Designing a nanobody against a muconolactone isomerase domain: a residue-by-residue account

The target is a muconolactone isomerase domain-containing protein from Pseudomonadota; enzymes of this family take part in the bacterial breakdown of aromatic compounds. The surface considered here poses a mixed chemical problem. Much of it is helix lined with small or greasy side chains, which offer shallow apolar ground, but acidic residues interrupt it, and a short loop adds a leucine and a proline at one edge. A binder has to cover the apolar ground without burying the acids against unsuitable partners. Structures and outcomes alike were computed, not measured, so any effect on binding described here is a prediction that may prove mistaken.

Target sequence: MEFLVRLEFAFPDEETKNAIVAAERDAGNALQEQGVLLRIWRDPGQPANWTLWKAADATEFHTIFSGLPAFPYFRNVRIHPLASHPIDPGHQV

Starting nanobody: EVQLVESGGGLVQTGDSLRLSCAASGSNLKYAPMAWFRQAPGKQRELVARVFILGVADYADFAKVRFTISRDTAKQTVYLQMSSLRPEDTAVYYCAVSYLGDDYWGQGTQVTVSS

Backbone model:
Amino acid sequence: MEFLVRLEFAFPDEETKNAIVAAERDAGNALQEQGVLLRIWRDPGQPANWTLWKAADATEFHTIFSGLPAFPYFRNVRIHPLASHPIDPGHQV
Amino acid sequence: EVQLVESGGGLVQTGDSLRLSCAASGSNLKYAPMAWFRQAPGKQRELVARVFILGVADYADFAKVRFTISRDTAKQTVYLQMSSLRPEDTAVYYCAVSYLGDDYWGQGTQVTVSS
Repeated sequence: MEFLVRLEFAFPDEETKNAIVAAERDAGNALQEQGVLLRIWRDPGQPANWTLWKAADATEFHTIFSGLPAFPYFRNVRIHPLASHPIDPGHQV
Repeated sequence: EVQLVESGGGLVQTGDSLRLSCAASGSNLKYAPMAWFRQAPGKQRELVARVFILGVADYADFAKVRFTISRDTAKQTVYLQMSSLRPEDTAVYYCAVSYLGDDYWGQGTQVTVSS
């Protein structure tokens, strides 16, 4: 299954941001190498990003997502499970 | 239910090494962050080290040089290798896991470092 996610993030201070961002970047890179984090984009002009994820189901996705270093600081999370389309079946095939 | 069982604590001398183990069960914790905390008498519980998804690790400043956290995902086990132990490392060491947004704790294992 693929999941399209938009999230915002808000850190309470620079100390917290600095402590978490390095770990979050490393986690994101590792998940990308595993084929779990497929794409990531900035949302221009906002403290937000768009990401595309691959997981077996919603429970596995939630386990991965809630395990991210920055998870406590995510805000306004929108998650859209996606079905395959015959024109572009994505990574589910 | 998630269950955590610590082991490997004991009485050691200054300068010794010790390896703590924490076996997790009750759920698939492959992606769950796991951590070691410690609490010395009269002090607040403090983070020692934390391992995130796929082996990404974070350490408290006092632990960066002397301690190494690792995990065996297949065994759902996290380890804390402690070296060059000092009397100030004396504490109860607790294993923790964050699973589905909730925190779960073990019962703790005592580490005592004598001079």

Both chains are numbered sequentially from their first residue, so the nanobody numbers follow no antibody scheme. On the target, Ala19, Ile20, Ala23, Asp26, Ala27, Leu31 and Gln34 lie in helices, as do His62, Thr63, Ile64 and Gly67, while Leu68 and Pro69 belong to a loop. The starting nanobody could not be placed on this surface with any confidence. Each variant below was compared with the current lead, beginning with that start.

1. The first change put isoleucine in place of Asp58, in CDR2 of the nanobody. With no reliable placement for the start, what Asp58 touched was unknown. The variant was superior by the score and became the current lead. Ile58 made only light contact with target Ala19, Ile20 and Ala23. An apolar side chain probably suits these neighbors better than a charged one.

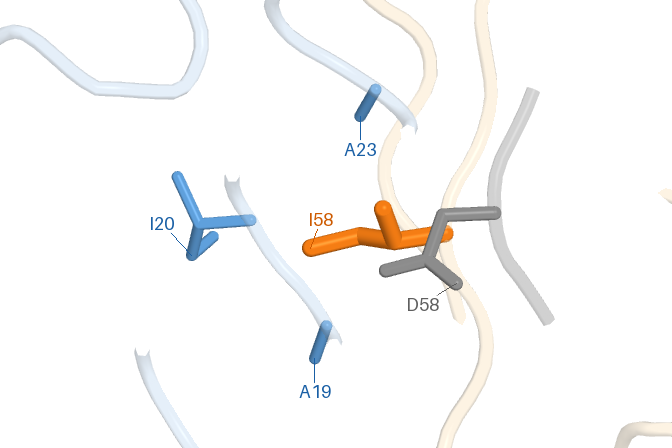
Isoleucine in place of Asp58, near target Ala19, Ile20 and Ala23, with the old side chain in gray, the new one in orange and the target's residues in blue. Throughout, dashed lines are the polar contacts of just the one model drawn; the text follows the consensus of the predictions, so the two can differ.

2. Next came histidine in place of Phe52, another CDR2 residue, whose ring lay against Pro69 in the target's loop. This variant was predicted to bind worse, and the current lead stayed. The model no longer gave a dependable placement, so no new contacts can be read. A likely reason is that histidine is smaller and more polar than phenylalanine, and so a poorer match for a greasy proline.

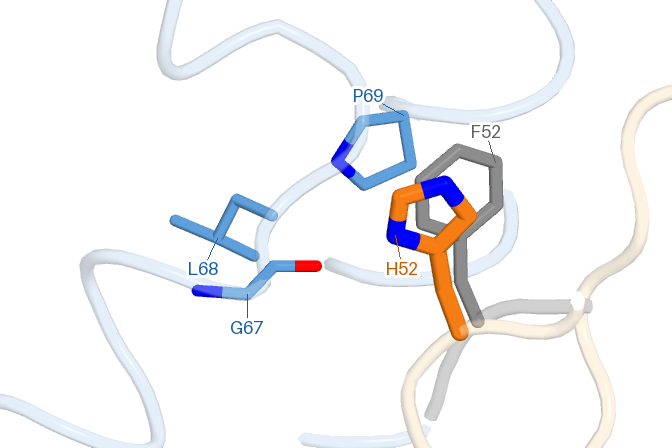
Histidine in place of Phe52, with target Gly67, Leu68 and Pro69.

3. The third variant carried phenylalanine in place of Ile53, the CDR2 neighbor that packed against target Leu31. The score barely moved, and the change was not carried forward. Phe53 did reach more of the target, touching Ala27, Leu31, Gly67 and Leu68. The contacts alone do not explain why this broader coverage brought no predicted gain.

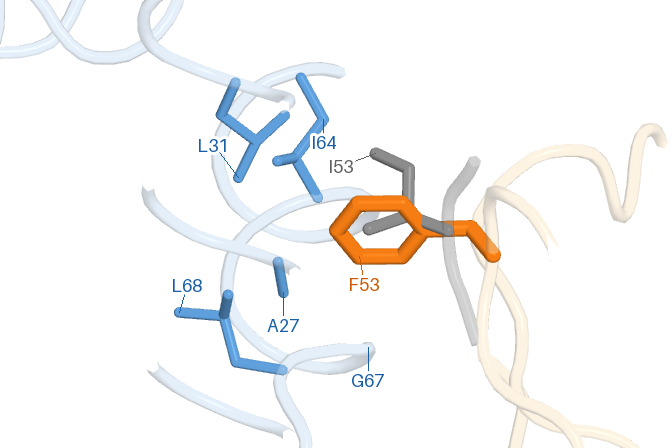
Phenylalanine in place of Ile53, with target Ala27, Leu31, Ile64, Gly67 and Leu68.

4. Leucine in place of Val56 was tried next. Val56, also in CDR2, rested against target Ala23, Asp26 and Ala27. The change was predicted to be strongly damaging, and the lead was kept. Confidence in the placement was lost along with the score. Leucine adds apolar bulk but nothing polar to offer the acidic Asp26, which may be why it fared badly.

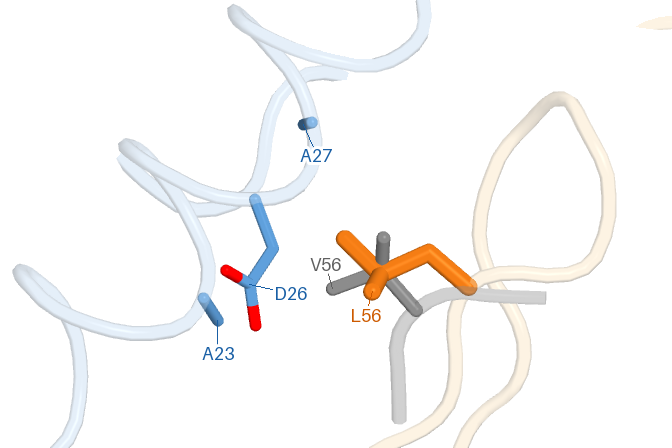
Leucine in place of Val56, with target Ala23, Asp26 and Ala27.

5. Two CDR1 changes were made together: tryptophan in place of Tyr31 and leucine in place of Pro33. Tyr31 had packed against target Glu60, Thr63 and Ile64, and Pro33 against Gly67. The pair was inferior by the score, and neither change was kept. No trustworthy contacts remained for either new residue. Because the two were introduced together, the loss cannot be assigned to one of them.

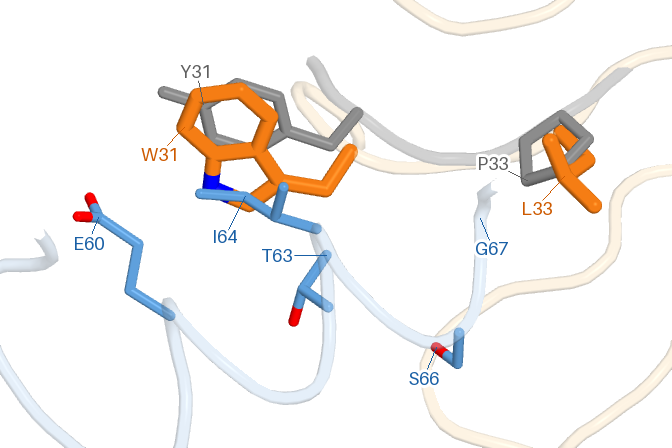
Tryptophan in place of Tyr31 and leucine in place of Pro33, laid onto the earlier design's pose, with target Glu60, Thr63, Ile64, Ser66 and Gly67.

6. Another pair put leucine in place of Ile53 and valine in place of Leu100. The first residue still packed against target Leu31; the second, in CDR3, lay against Thr63. Together they were predicted to be advantageous, and this variant became the current lead. Leu53 now touched Ala27, Leu31, Gly67 and Leu68, while Val100 rested on His62. Both changes kept apolar character, but their separate contributions were not resolved.

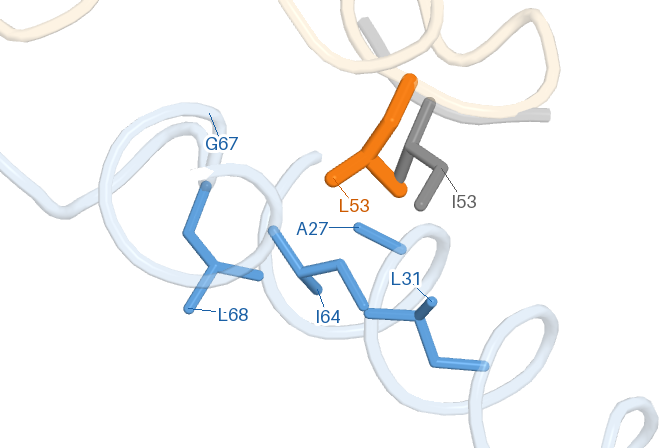
Leucine in place of Ile53, from the variant that also carried valine in place of Leu100, with target Ala27, Leu31, Ile64, Gly67 and Leu68.

7. The next variant had serine in place of Leu54 and returned position 100 from valine to leucine. Leu54, in CDR2, had packed against target Ala30, Leu31 and Gln34, and Val100 against His62. By the score this was far inferior, so the lead stood. The predicted placement became unreliable. Serine gives up apolar surface and leucine adds some, but the result does not show which change mattered.

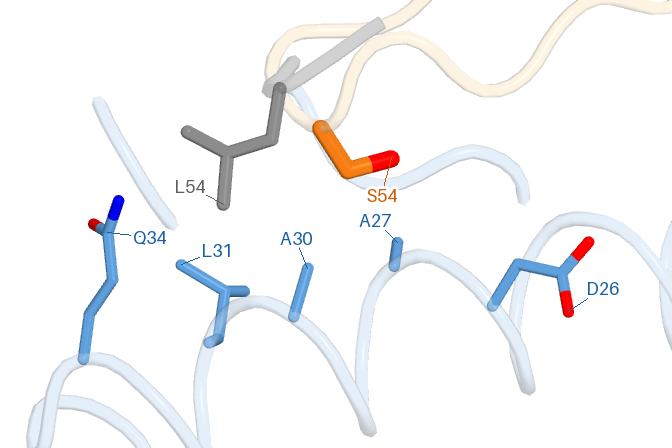
Serine in place of Leu54, from the variant that also carried leucine in place of Val100, laid onto the earlier design's pose, with target Asp26, Ala27, Ala30, Leu31 and Gln34.

8. Position 52 was revisited with isoleucine in place of Phe52, which was still packed on target Pro69. The variant was predicted to bind much worse and was set aside. Again, no placement could be trusted. Isoleucine is greasy but not aromatic, so the loss, like that seen with histidine, is consistent with a need for a large aromatic ring here.

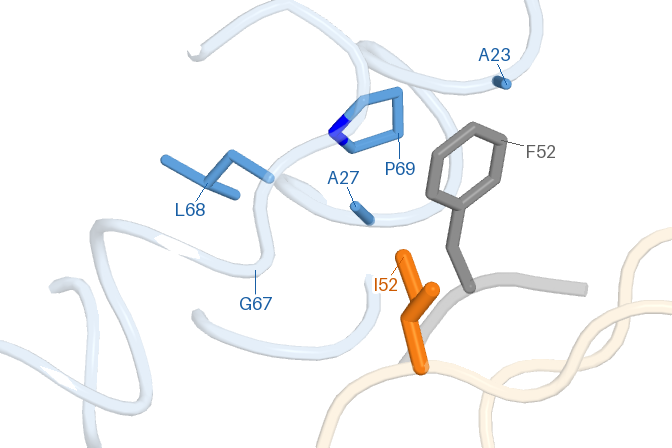
Isoleucine in place of Phe52, with target Ala23, Ala27, Gly67, Leu68 and Pro69.

9. Two adjoining parts of CDR2 then changed at once: serine in place of Leu54, and threonine in place of Val56. Leu54 touched target Ala30, Leu31 and Gln34; Val56 touched Ala23, Asp26 and Ala27. This pair was superior by the score and became the current lead. Ser54 moved its contact to Asp26, and Thr56 packed on Ala23 while forming a hydrogen bond to Asp26. Elsewhere, Tyr31 gained contact with target Leu31, Phe52 with Ala23 and Val100 with Thr63, although Leu53 lost Gly67 and Leu68. Small polar side chains plausibly suit the acidic Asp26, but credit belongs to the pair.

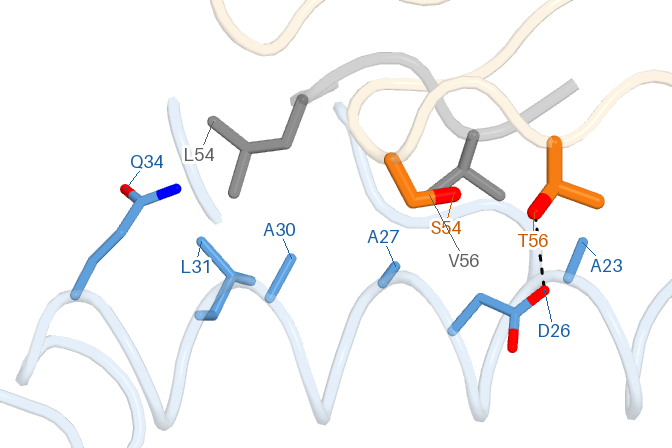
Serine in place of Leu54 and threonine in place of Val56, with target Ala23, Asp26, Ala27, Ala30, Leu31 and Gln34.

10. Tryptophan in place of Tyr31 returned, this time with arginine in place of Thr56. Tyr31 lay against target Leu31, Thr63 and Ile64, while Thr56 packed on Ala23 and hydrogen-bonded to Asp26. The combination was predicted to be severely damaging, and the lead was retained. It had no reliable placement. Arginine's positive charge should in principle suit Asp26, so the contacts do not explain the result.

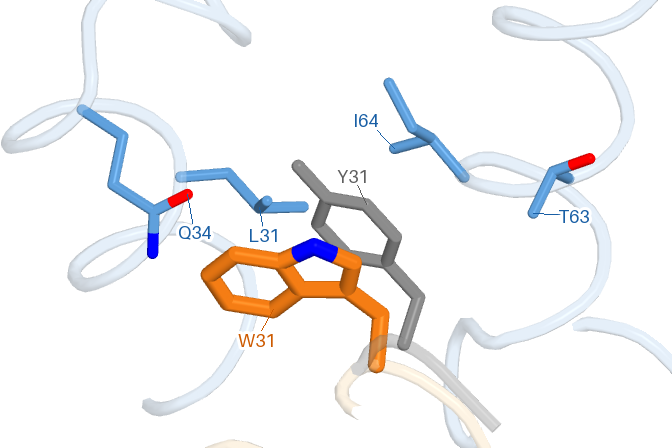
Tryptophan in place of Tyr31, from the variant that also carried arginine in place of Thr56, laid onto the earlier design's pose, with target Leu31, Gln34, Thr63 and Ile64.

11. A single change now put phenylalanine in place of Leu53, which was touching target Ala27 and Leu31. It was predicted to bind better than the current lead and took its place. Phe53 kept both contacts and added Gly67 and Leu68, while Tyr31 gained a hydrogen bond to Gln34. The larger apolar ring probably covers this patch more fully. The same residue had brought no clear gain in an earlier lead, so its value seems to depend on its surroundings.

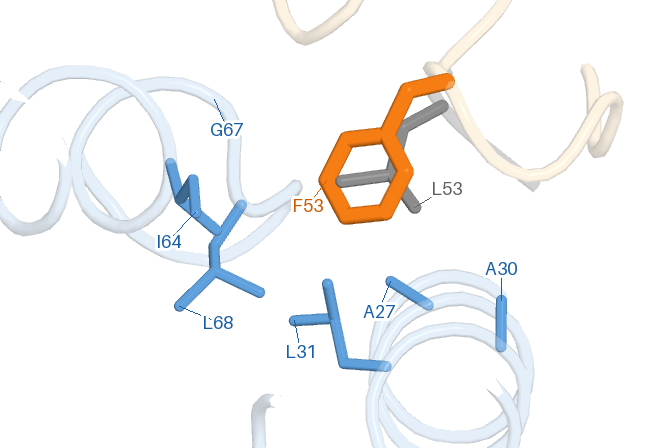
Phenylalanine in place of Leu53, with target Ala27, Ala30, Leu31, Ile64, Gly67 and Leu68.

12. Isoleucine in place of Phe52 came back alongside methionine in place of Gly101. Phe52 packed on target Ala23 and Pro69; Gly101, in CDR3, only grazed Ser66 and Phe71. The variant was far inferior by the score and was not adopted. No confident contacts survived. Loss of the aromatic ring is a plausible contributor, since the same change had done badly alone, but the effect of Met101 remains unknown.

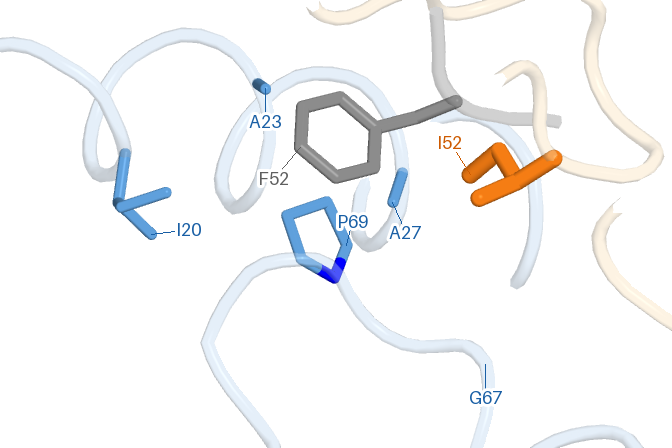
Isoleucine in place of Phe52, from the variant that also carried methionine in place of Gly101, with target Ile20, Ala23, Ala27, Gly67 and Pro69.

13. Tyrosine in place of Phe52 was a gentler test of the same position, where phenylalanine rested on target Ala23 and Pro69. It was predicted to be tolerated, with a score about level with the lead, which was left as it was. Tyr52 packed on the same two residues. Keeping a large aromatic ring probably preserved what matters, and the added hydroxyl brought no evident benefit.

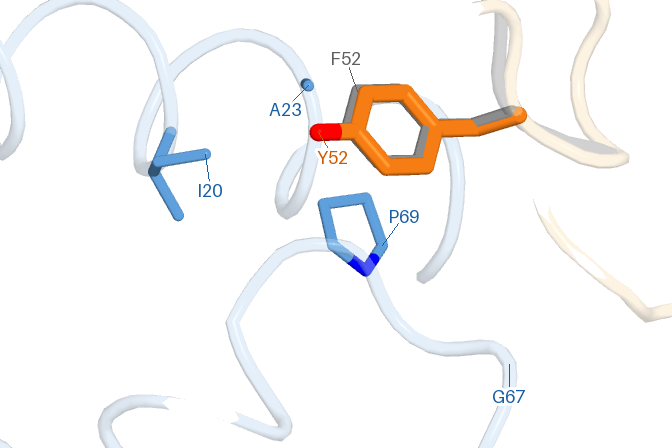
Tyrosine in place of Phe52, with target Ile20, Ala23, Gly67 and Pro69.

14. The next variant joined proline in place of Tyr31 to tyrosine in place of Phe53. Tyr31 hydrogen-bonded to target Gln34 and packed on Ile64; Phe53 covered Ala27, Leu31, Gly67 and Leu68. Predicted binding fell sharply, and the lead was unchanged. The placement was no longer dependable. Proline has neither the aromatic ring nor the hydroxyl of tyrosine, which may have hurt, but the share due to Tyr53 cannot be separated.

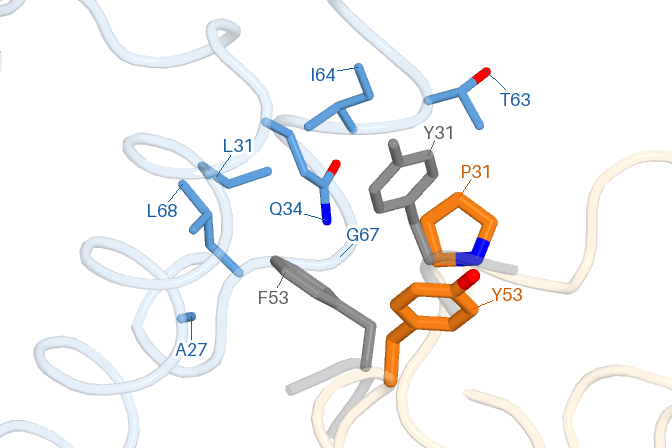
Proline in place of Tyr31 and tyrosine in place of Phe53, laid onto the earlier design's pose, with target Ala27, Leu31, Gln34, Thr63, Ile64, Gly67 and Leu68.

15. Isoleucine in place of Thr56 was paired with glycine in place of Val100. Thr56 packed on target Ala23 and hydrogen-bonded to Asp26; Val100 packed on His62 and Thr63. This variant, too, was much inferior by the score, and the lead held. Ile56 still touched Ala23 and Asp26 but without the hydrogen bond, and Gly100 kept only a backbone hydrogen bond to His62. Tyr99 gained contact with Thr63, while Phe53 lost Gly67 and Leu68. Lost polar pairing and lost apolar side-chain surface could both have contributed.

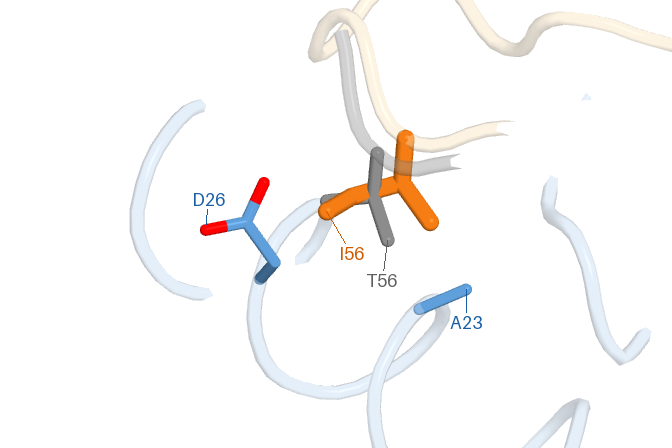
Isoleucine in place of Thr56, from the variant that also carried glycine in place of Val100, with target Ala23 and Asp26.

16. Asparagine in place of Ser98 altered a CDR3 residue that made no lasting contact with the target. The score stayed essentially level, and the lead was not replaced. Asn98 made no lasting contact either. Exchanging one uncharged polar residue for another away from the main contacts would be expected to matter little.

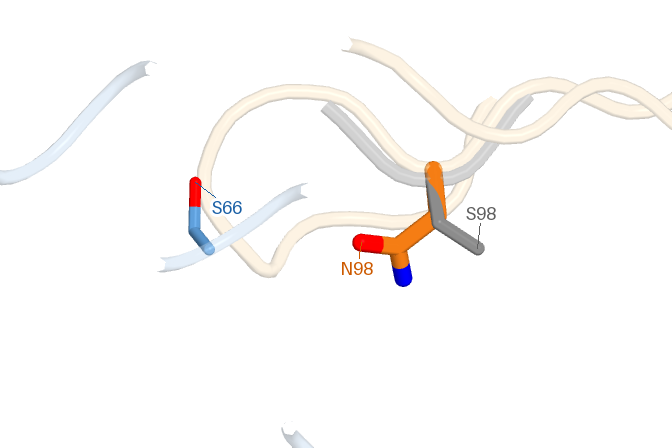
Asparagine in place of Ser98, with target Ser66.

17. Asparagine in place of Tyr31 was then combined with methionine in place of Ser54. Tyr31 had its hydrogen bond to target Gln34 and its packing on Ile64, and Ser54 lay against Asp26. The pair was predicted to be highly damaging, and the lead remained. Neither new residue had a trustworthy contact. Asparagine lacks an aromatic ring and methionine places apolar bulk where a small polar residue had been, but the two effects are inseparable here.

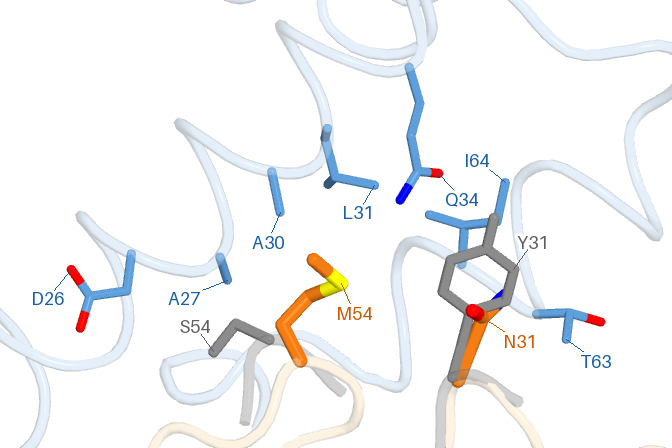
Asparagine in place of Tyr31 and methionine in place of Ser54, laid onto the earlier design's pose, with target Asp26, Ala27, Ala30, Leu31, Gln34, Thr63 and Ile64.

18. Arginine in place of Thr56 was now examined alone, against the same threonine contacts with target Ala23 and Asp26. It was predicted to be tolerated, scoring about as well as the lead but not displacing it. Arg56 packed on Ala22, Ala23 and Asp26 and formed a salt bridge with Asp26. Opposite charges probably compensate for the lost threonine. This also casts some suspicion on Trp31 in the earlier pairing, though that test used a different lead.

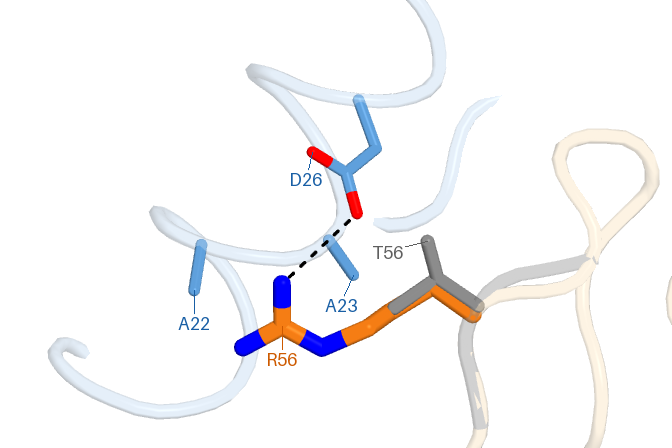
Arginine in place of Thr56, with target Ala22, Ala23 and Asp26.

19. The last variant had isoleucine in place of Ser54, the small residue resting on target Asp26. It was predicted to bind far worse, and the current lead stayed in place. Ile54 packed on Asp26 and Ala27, but Tyr31 lost its hydrogen bond to Gln34 and Phe53 lost contact with Leu68. Setting a bulkier apolar side chain against a charged one is a likely part of the problem.

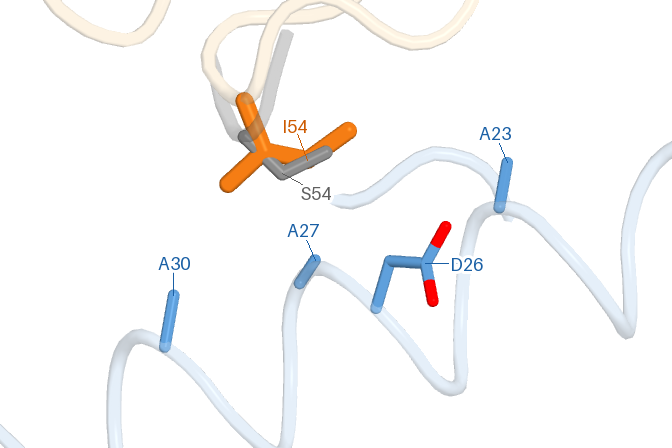
Isoleucine in place of Ser54, with target Ala23, Asp26, Ala27 and Ala30.

The overall best was therefore the lead established when phenylalanine replaced Leu53. It differs from the start by Phe53, Ser54, Thr56, Ile58 and Val100, is predicted to bind far better, and has a confidently modelled interface.

Final nanobody: EVQLVESGGGLVQTGDSLRLSCAASGSNLKYAPMAWFRQAPGKQRELVARVFFSGTAIYADFAKVRFTISRDTAKQTVYLQMSSLRPEDTAVYYCAVSYVGDDYWGQGTQVTVSS

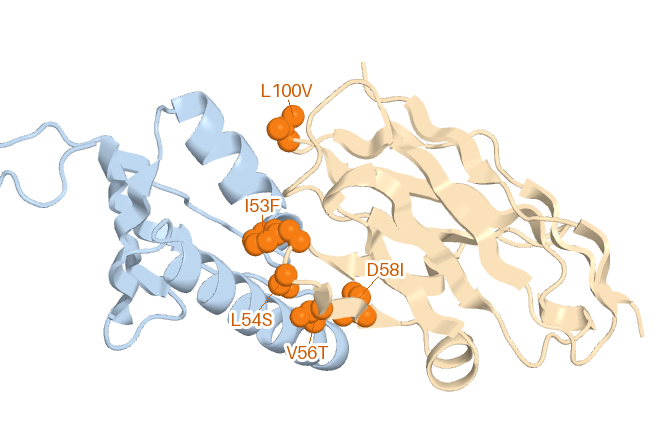
The whole final complex, with the target in pale blue, the nanobody in pale orange and the side chains that differ from the start as orange spheres.

What this target wants, as far as the predictions go, is an apolar CDR2 surface with polar groups reserved for Asp26. Position 52 favors a large aromatic residue: phenylalanine and tyrosine scored alike, whereas histidine and isoleucine did worse. Position 53 favors a broad apolar side chain over Ala27, Leu31, Gly67 and Leu68, with phenylalanine preferred to leucine in the later design; tyrosine there was tested only alongside a CDR1 change.

Near Asp26, the predictions favor serine at position 54 and threonine at 56, although these entered together. Arginine at 56 is a reasonable alternative. Isoleucine at 54 and leucine at 56 are best avoided, and isoleucine at 56 is suspect, having failed only in a pair. At position 58, isoleucine is favored over aspartate.

Tyr31 looks worth keeping for its contacts with Gln34 and Ile64: tryptophan, proline and asparagine all accompanied losses, though always with a second change. Pro33, which packs on Gly67, is also a cautious choice to keep, since its only replacement was tested in a pair. Valine at 100 suits His62 and Thr63 in the final model, but its own contribution was never isolated. Position 98 appears permissive. One untested concern remains: the nanobody's framework Asp61 lies near target Glu15, and like charges repel, so a neutral or positive residue there would be a sensible next question.